# Shaping a nanobody against a Marinomonas Hpt domain protein

The starting design is a nanobody that lays its three CDR loops and part of its framework across the helices of an Hpt domain protein from Marinomonas. Structures and binding changes alike come from a computational model, with nothing measured.

Target sequence: MIDKAYLDSLTELLGKSTVDQIRLEYVQDSTNKLNQLMSAWGNRDFEELQQLSHSLKSASLNMAAKQFAQQCEIIEKSAKKEDETPIQTVIESLSDLHRETLMALSGYFSMLK

Starting nanobody: EVQLVESGGGLVQPGGSLRLSCAASGFSPDSYYAIHWVRRAPGKGEELVARILDDGDTTYYADSVKGRFTISADISKNTAYLQMNSLRVEDTAVYYCARLDVGGPDDDSAEPFIHWGQGTLVTVSS

Modelled complex:
């Protein structure tokens, strides 16, 4: 779900409280972008879908959310080709995976003290 | 050879402005990374000032600089900028550019990698 080695490195670099604040901003930013991504999919706006999924992938990798980032990459690559089938498959569980990702991040930081 | 070069520091009066640059070279294309501005004031620990992701768009700011500092990036030039406005004496510090690279979504074996610039001194004094 999350890359603990990356989070450990980021925490060592920036400190626990700072990385937790970055996490809270990621929660807000990723939620907003996911909502926009669902709207872009509903409109079949493949250019916006590609841009939003790329941004979500980048933000998720930089917050150690590798599994969520992998799904964003599938959407990004499929949007470039306007290939709807992989996008439809990923979209079906994407909101649940996002929620699980945020819970795993929250759990990591609650254990750091 | 990978390299981060900061520039733009100097002496400025309170209320003044400076623009810092962080020019990156030698890094692999198609990398996933974040650029950070970190400052170290005399006798103090490190403080993250601002952060921008490789999308050139996703940013973070410390509460102490929100509304005064702006981070931006020119992806084509591999350069990040920190525009510092309304400077205060407490902003006096050495400012470092730090780049944290991370493996792609399918790369389970990649270790995170950090590279630091040498720093640029910002002095805010009347």
């Amino acid at each position: 779900m999350i890359d603990k080695a990356y989070l450990d490195s980021l925490t060592e670099l920036l400190g626990k409280s700072t990385v937790d604040q970055i996490r809270l901003e990621y929660v807000q930013d990723s939620t907003n972008k996911l909502n926009q991504l669902m709207s872009a999919w509903g409109n079949r706006d493949f250019e916006e879908l590609q841009q939003l999924s790329h941004s979500l992938k980048s933000a998720s990798l930089n917050m150690a959310a590798k599994q969520f980032a992998q799904q964003c990459e599938i959407i990004e690559k499929s949007a470039k080709k306007e290939d709807e089938t992989p996008i439809q498959t990923v979209i079906e569980s994407l909101s649940d995976l996002h929620r699980e990702t945020l819970m795993a991040l929250s759990g990591y930081f609650s254990m750091l003290k | 050879e990978v390299q981060l070069v900061e520039s733009g520091g100097g002496l400025v009066q309170p209320g003044g402005s400076l623009r810092l640059s962080c020019a990156a070279s030698g890094f692999s294309p198609d990398s996933y990374y974040a650029i950070h501005w970190v400052r170290r004031a005399p006798g103090k620990g490190e403080e993250l000032v601002a952060r921008i992701l490789d999308d050139g768009d996703t940013t973070y700011y410390a509460d102490s600089v929100k509304g005064r500092f702006t981070i931006s990036a020119d992806i084509s030039k591999n350069t990040a900028y920190l525009q510092m406005n309304s400077l205060r004496v407490e902003d006096t510090a050495v400012y470092y550019c730090a780049r944290l690279d991370v493996g792609g979504p399918d790369d389970d074996s990649a270790e995170p990698f950090i590279h630091w610039g040498q720093g640029t001194l910002v002095t805010v004094s009347s």

Numbering runs sequentially along each chain, and mutations are always the nanobody's. CDR2 hydrogen-bonds to target Lys33, Ser55 and Ser58, while CDR1 rests on target Lys57 and Leu61. CDR3 covers target Tyr6, Leu10, Leu13 and Leu61.

## Trial 1

What does T58E/P112T do in CDR2 and CDR3?

Prediction: It makes a much poorer predicted binder. Thr58's hydrogen bond to target Lys33 becomes a salt bridge, but the new carboxylate sits near target Asp29, which may repel it. Thr112 keeps proline's contact with target Tyr6 but loses Ser9, and binder Asp55 loses its bond to target Ser55.

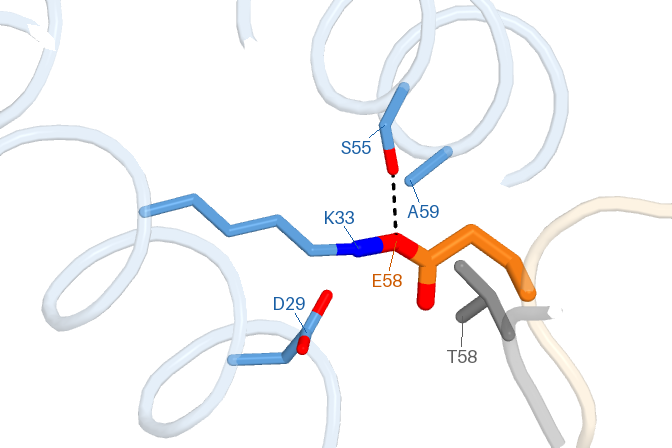
T58E near target Asp29, Lys33 and Ser55, with the old side chain gray, the new orange and target residues blue. Each close-up shows one of several predicted models, with close polar atoms joined by dashes; the text follows the consensus of the predictions, so the two can differ.

## Trial 2

How does the uncharged mutation T58N fare?

Prediction: Binding is predicted to weaken. Asparagine only grazes target Asp29, Lys33 and Ala59. The hydrogen bond to Lys33 is gone, suggesting that threonine's geometry matters as well as its polarity.

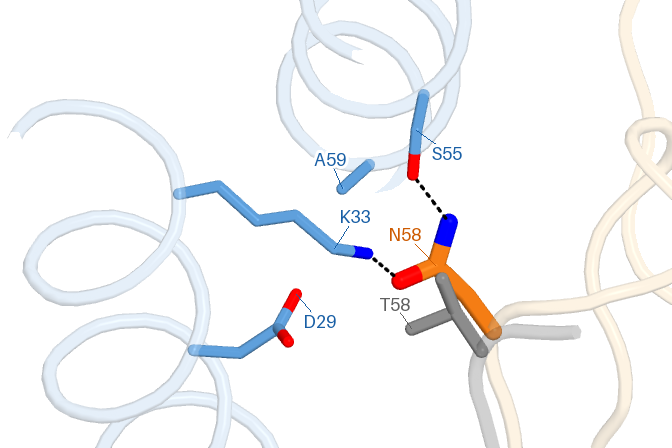
T58N beside target Asp29, Lys33 and Ala59.

## Trial 3

What follows when Y33Q removes a ring from CDR1?

Prediction: Predicted binding is about the same, and Tyr33 stays. The tyrosine only brushes target Asn62 and glutamine finds no lasting partner, so little seems to depend on this side chain.

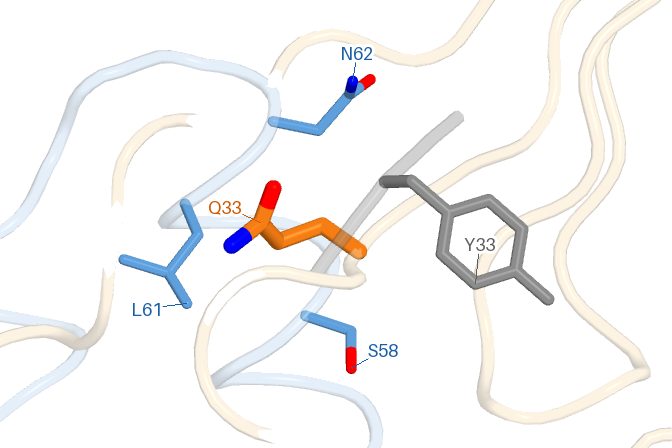
Y33Q with target Ser58, Leu61 and Asn62.

## Trial 4

What about shortening side chains in CDR1 and CDR2 with Y33S/R51N?

Prediction: This is a poorer predicted binder. Arg51 lies against target Ile22 and hydrogen-bonds to the backbone of target Asn62, whereas asparagine hardly reaches either. Since position 33 tolerates glutamine, R51N is the likelier cause, though it is not tested alone.

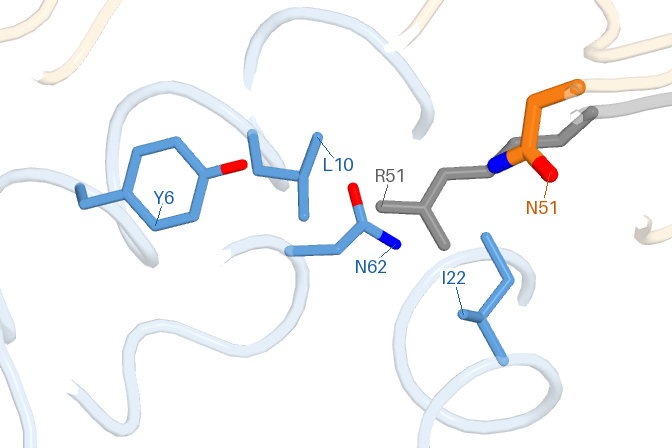
R51N with target Ile22 and Asn62.

## Trial 5

How does CDR3 respond to P105W/D106T?

Prediction: The pair is predicted to weaken binding. Pro105 touches target Lys57, Leu61, Gln70 and Glu73, and its backbone hydrogen-bonds to Gln70; tryptophan retains only Leu61. Removing Asp106's charge from beside target Glu73 apparently cannot compensate.

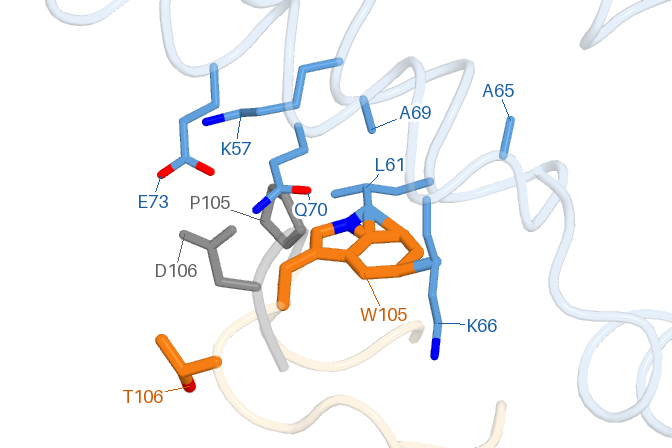
P105W/D106T near target Leu61, Gln70 and Glu73.

## Trial 6

What happens when L100I/V102P reshapes two nonpolar CDR3 residues?

Prediction: The result is a better predicted binder and becomes the current lead. Position 100 shifts from target Tyr6 and Leu10 to Leu10 and Leu13. Pro102 keeps valine's contacts with target Tyr6 and Leu61 and adds Asn62. Proline may also stiffen the loop, but neither mutation can be credited alone.

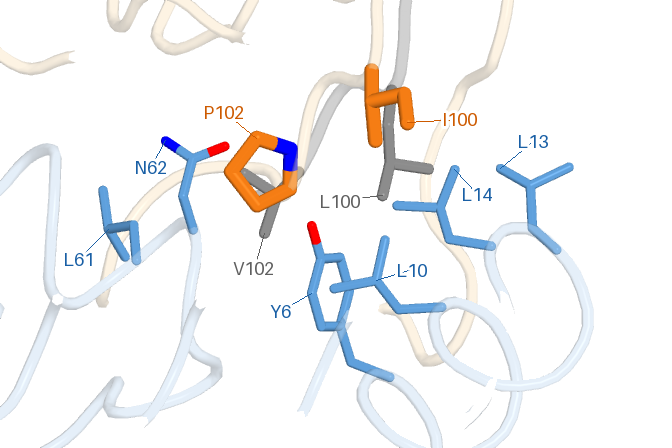
L100I/V102P among target Tyr6, Leu10, Leu13, Leu61 and Asn62.

## Trial 7

Where does D55L/P102M take the current lead?

Prediction: Binding is predicted to weaken sharply. In the current lead, Asp55 forms a salt bridge with target Lys33 and a hydrogen bond with target Ser55, and leucine can make neither. Neighboring binder Asp54 and Thr58 each lose a hydrogen bond too. Met102 trades target Asn62 for target Lys66.

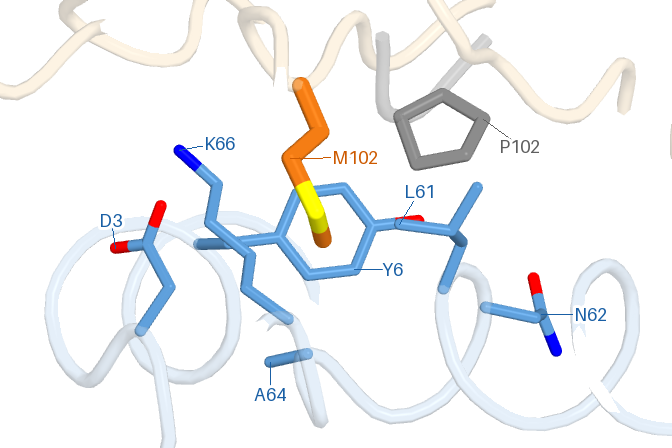
P102M with target Tyr6, Leu61, Asn62 and Lys66.

## Trial 8

What if P102M/P105T replaces two CDR3 prolines?

Prediction: A poorer predicted binder results. Met102 loses target Tyr6, although Thr105 preserves proline's contacts and adds hydrogen bonds to target Gln70 and Glu73. Lost packing or a looser loop may outweigh those bonds.

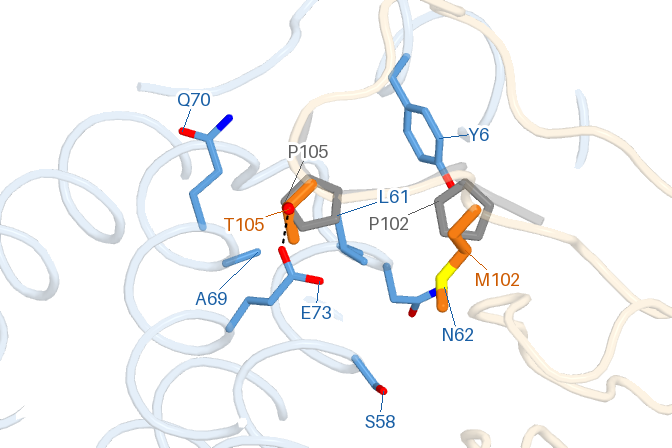
P102M/P105T near target Tyr6, Leu61, Gln70 and Glu73.

## Trial 9

What is the effect of D54N/P105Y?

Prediction: It is predicted to weaken binding greatly. Asn54 preserves the hydrogen bond to target Ser58, but Tyr105 leaves proline's site on target Leu61, Ala69, Gln70 and Glu73 for target Lys66. The whole nanobody shifts. As with tryptophan, a large ring seems to fit poorly at 105.

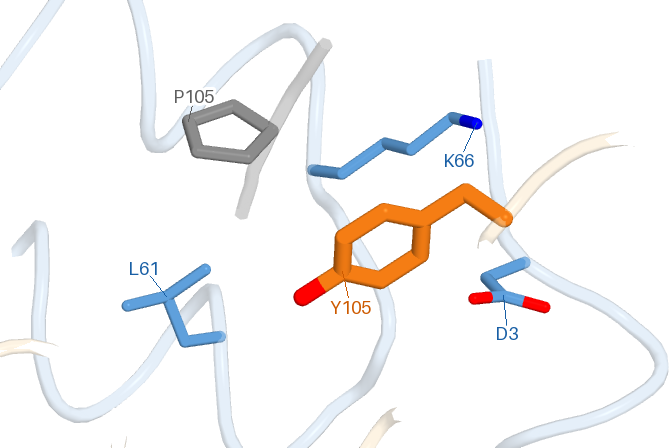
P105Y near target Asp3, Leu61 and Lys66, with the old binder overlaid on the new pose.

## Trial 10

Does lengthening a CDR3 acid with D101E matter?

Prediction: It is predicted to strengthen binding and joins the current lead. Aspartate has no stable target contact, and glutamate only skims target Tyr6, so the contacts do not explain the gain.

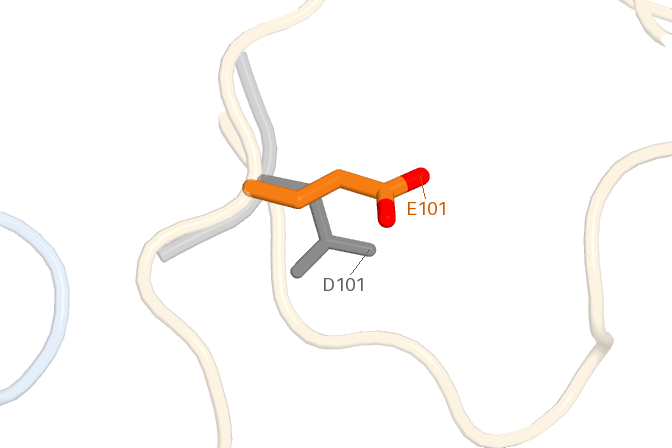
D101E, with no target residue close enough to draw.

## Trial 11

How does CDR2 take L53H/D54E?

Prediction: This is a far poorer predicted binder. Leu53 normally rests on target Ala59 and Asn62, while Asp54 bonds to target Ser58. The variant cannot be placed reliably, so its contacts are unknown; a polar ring and a longer acid may disrupt a close fit.

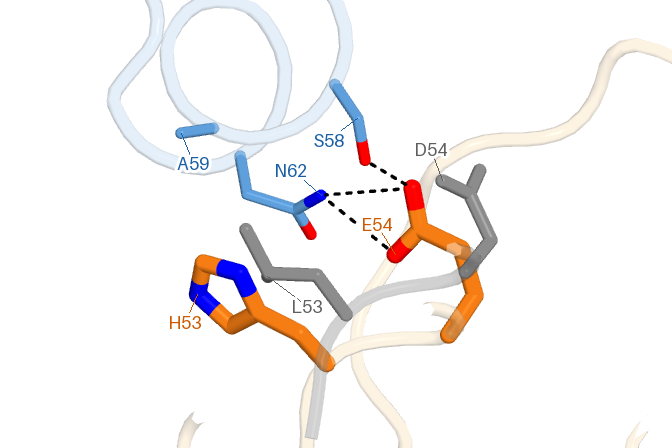
L53H/D54E with target Ser58, Ala59 and Asn62.

## Trial 12

What comes of removing two acids with D54G/D107R?

Prediction: Predicted binding weakens greatly. Glycine has no side chain to hydrogen-bond with target Ser58, and Arg107 loses the backbone bond to target Lys66. Placing a positive charge near that lysine could also hurt.

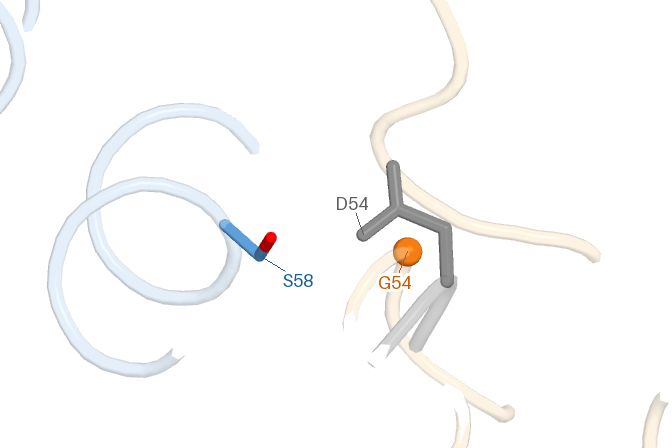
D54G beside target Ser58.

## Trial 13

What about replacing two aromatics with Y32P/F113T?

Prediction: The pair gives a better predicted binder, and both mutations enter the current lead. In CDR1, Pro32 keeps tyrosine's contact with target Leu61 but gives up Lys57. CDR3 position 113 has no steady target contact before or after. The contacts leave this gain unexplained.

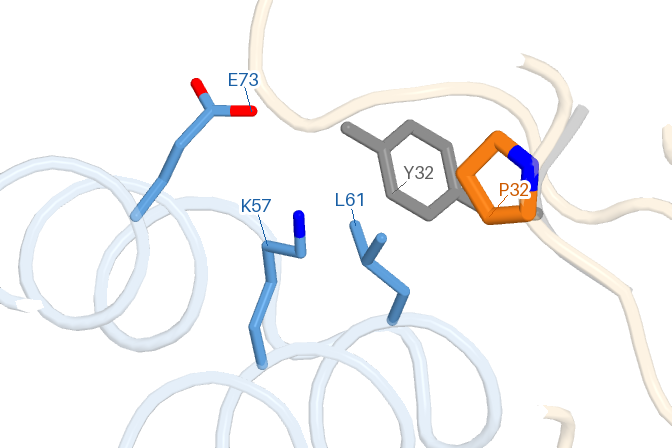
Y32P with target Lys57, Leu61 and Glu73.

## Trial 14

What does S109D do by adding a charge to CDR3?

Prediction: Predicted binding is essentially unchanged, so Ser109 stays. Its backbone hydrogen bond to target Lys66 gives way to glancing contacts with target Asp3 and Lys66, suggesting that the bond is dispensable.

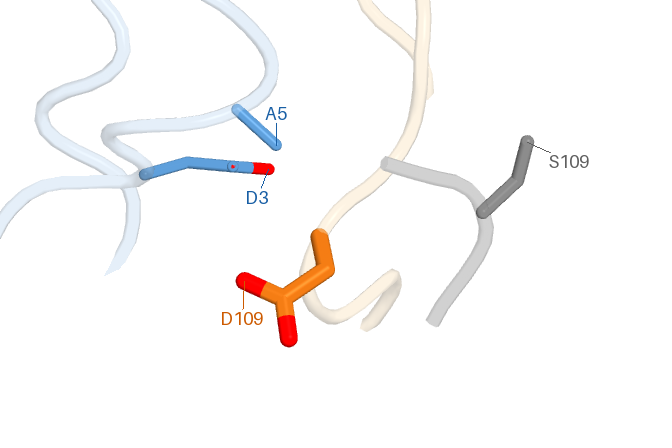
S109D near target Asp3 and Ala5, with the old binder overlaid on the new pose.

## Trial 15

How does A34N/I114L compare with the current lead?

Prediction: It is a much poorer predicted binder. Asn34 in CDR1 hydrogen-bonds to target Asn62, which alanine scarcely reaches, and Leu114 in CDR3 still meets target Leu13. Binder Ser109 loses its bond to target Lys66, but that hardly explains the drop. Burying a larger polar group at 34 might be costly.

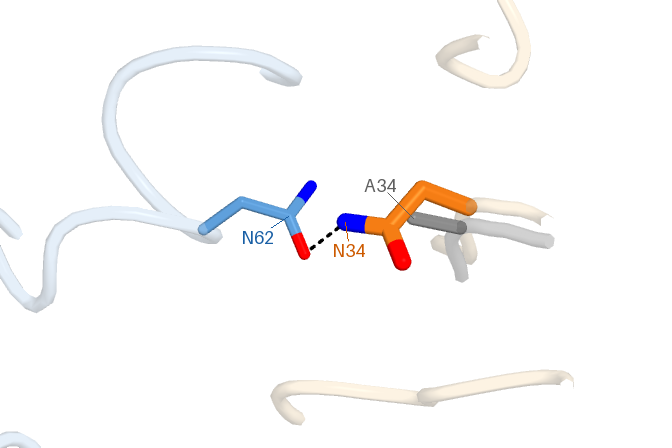
A34N beside target Asn62.

## Trial 16

What if L53V/P102F shrinks one nonpolar residue and enlarges another?

Prediction: Binding is predicted to weaken substantially. Val53 exchanges target Ala59 for Ser58, Phe102 loses target Leu61, and binder Thr58 loses its bond to target Ser55. New contacts from binder Arg51 and Asp57 do not make up for this, suggesting that shape matters at one or both sites.

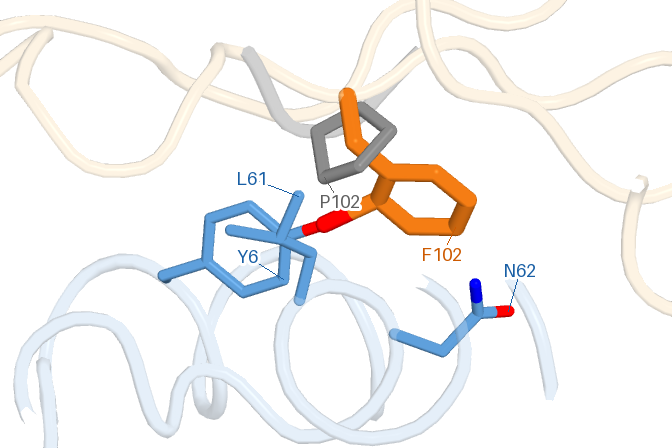
P102F with target Tyr6, Leu61 and Asn62.

## What this target wants

The best design, from trial 13, carries Y32P/L100I/D101E/V102P/F113T and is a far better predicted binder than the start.

Final nanobody: EVQLVESGGGLVQPGGSLRLSCAASGFSPDSPYAIHWVRRAPGKGEELVARILDDGDTTYYADSVKGRFTISADISKNTAYLQMNSLRVEDTAVYYCARIEPGGPDDDSAEPTIHWGQGTLVTVSS

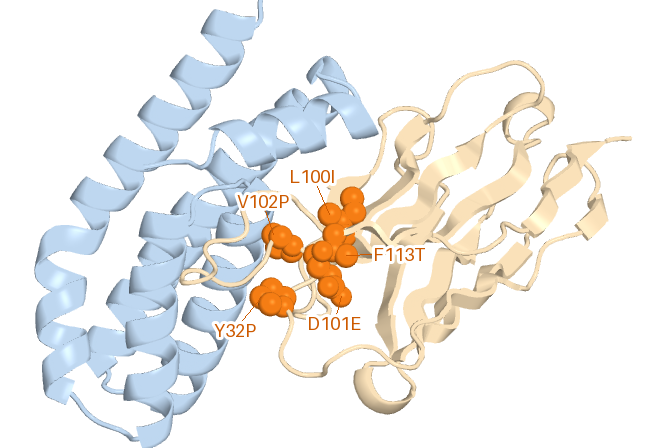
The final complex, with the target pale blue, the binder pale orange and mutated side chains as orange spheres.

The predictions favor short polar side chains in CDR2: Asp54 facing target Ser58, and Asp55 and Thr58 facing target Lys33 and Ser55. Beside them, Leu53 covers target Ala59 and Asn62. Binder Tyr60 and Lys66, never mutated here, both meet target Glu25.

Elsewhere they favor compact nonpolar residues: prolines at 32, 102 and 105 around target Leu61, Pro112 on target Tyr6, and isoleucines at 100 and 114 on target Leu13. Glutamate is preferred to aspartate at 101 for no evident reason.

They disfavor disturbing the CDR2 hydrogen bonds, shortening Arg51 or putting bulky side chains at 102 and 105, though most of that evidence comes from paired mutations. Extra hydrogen bonds do not by themselves ensure a better predicted binder.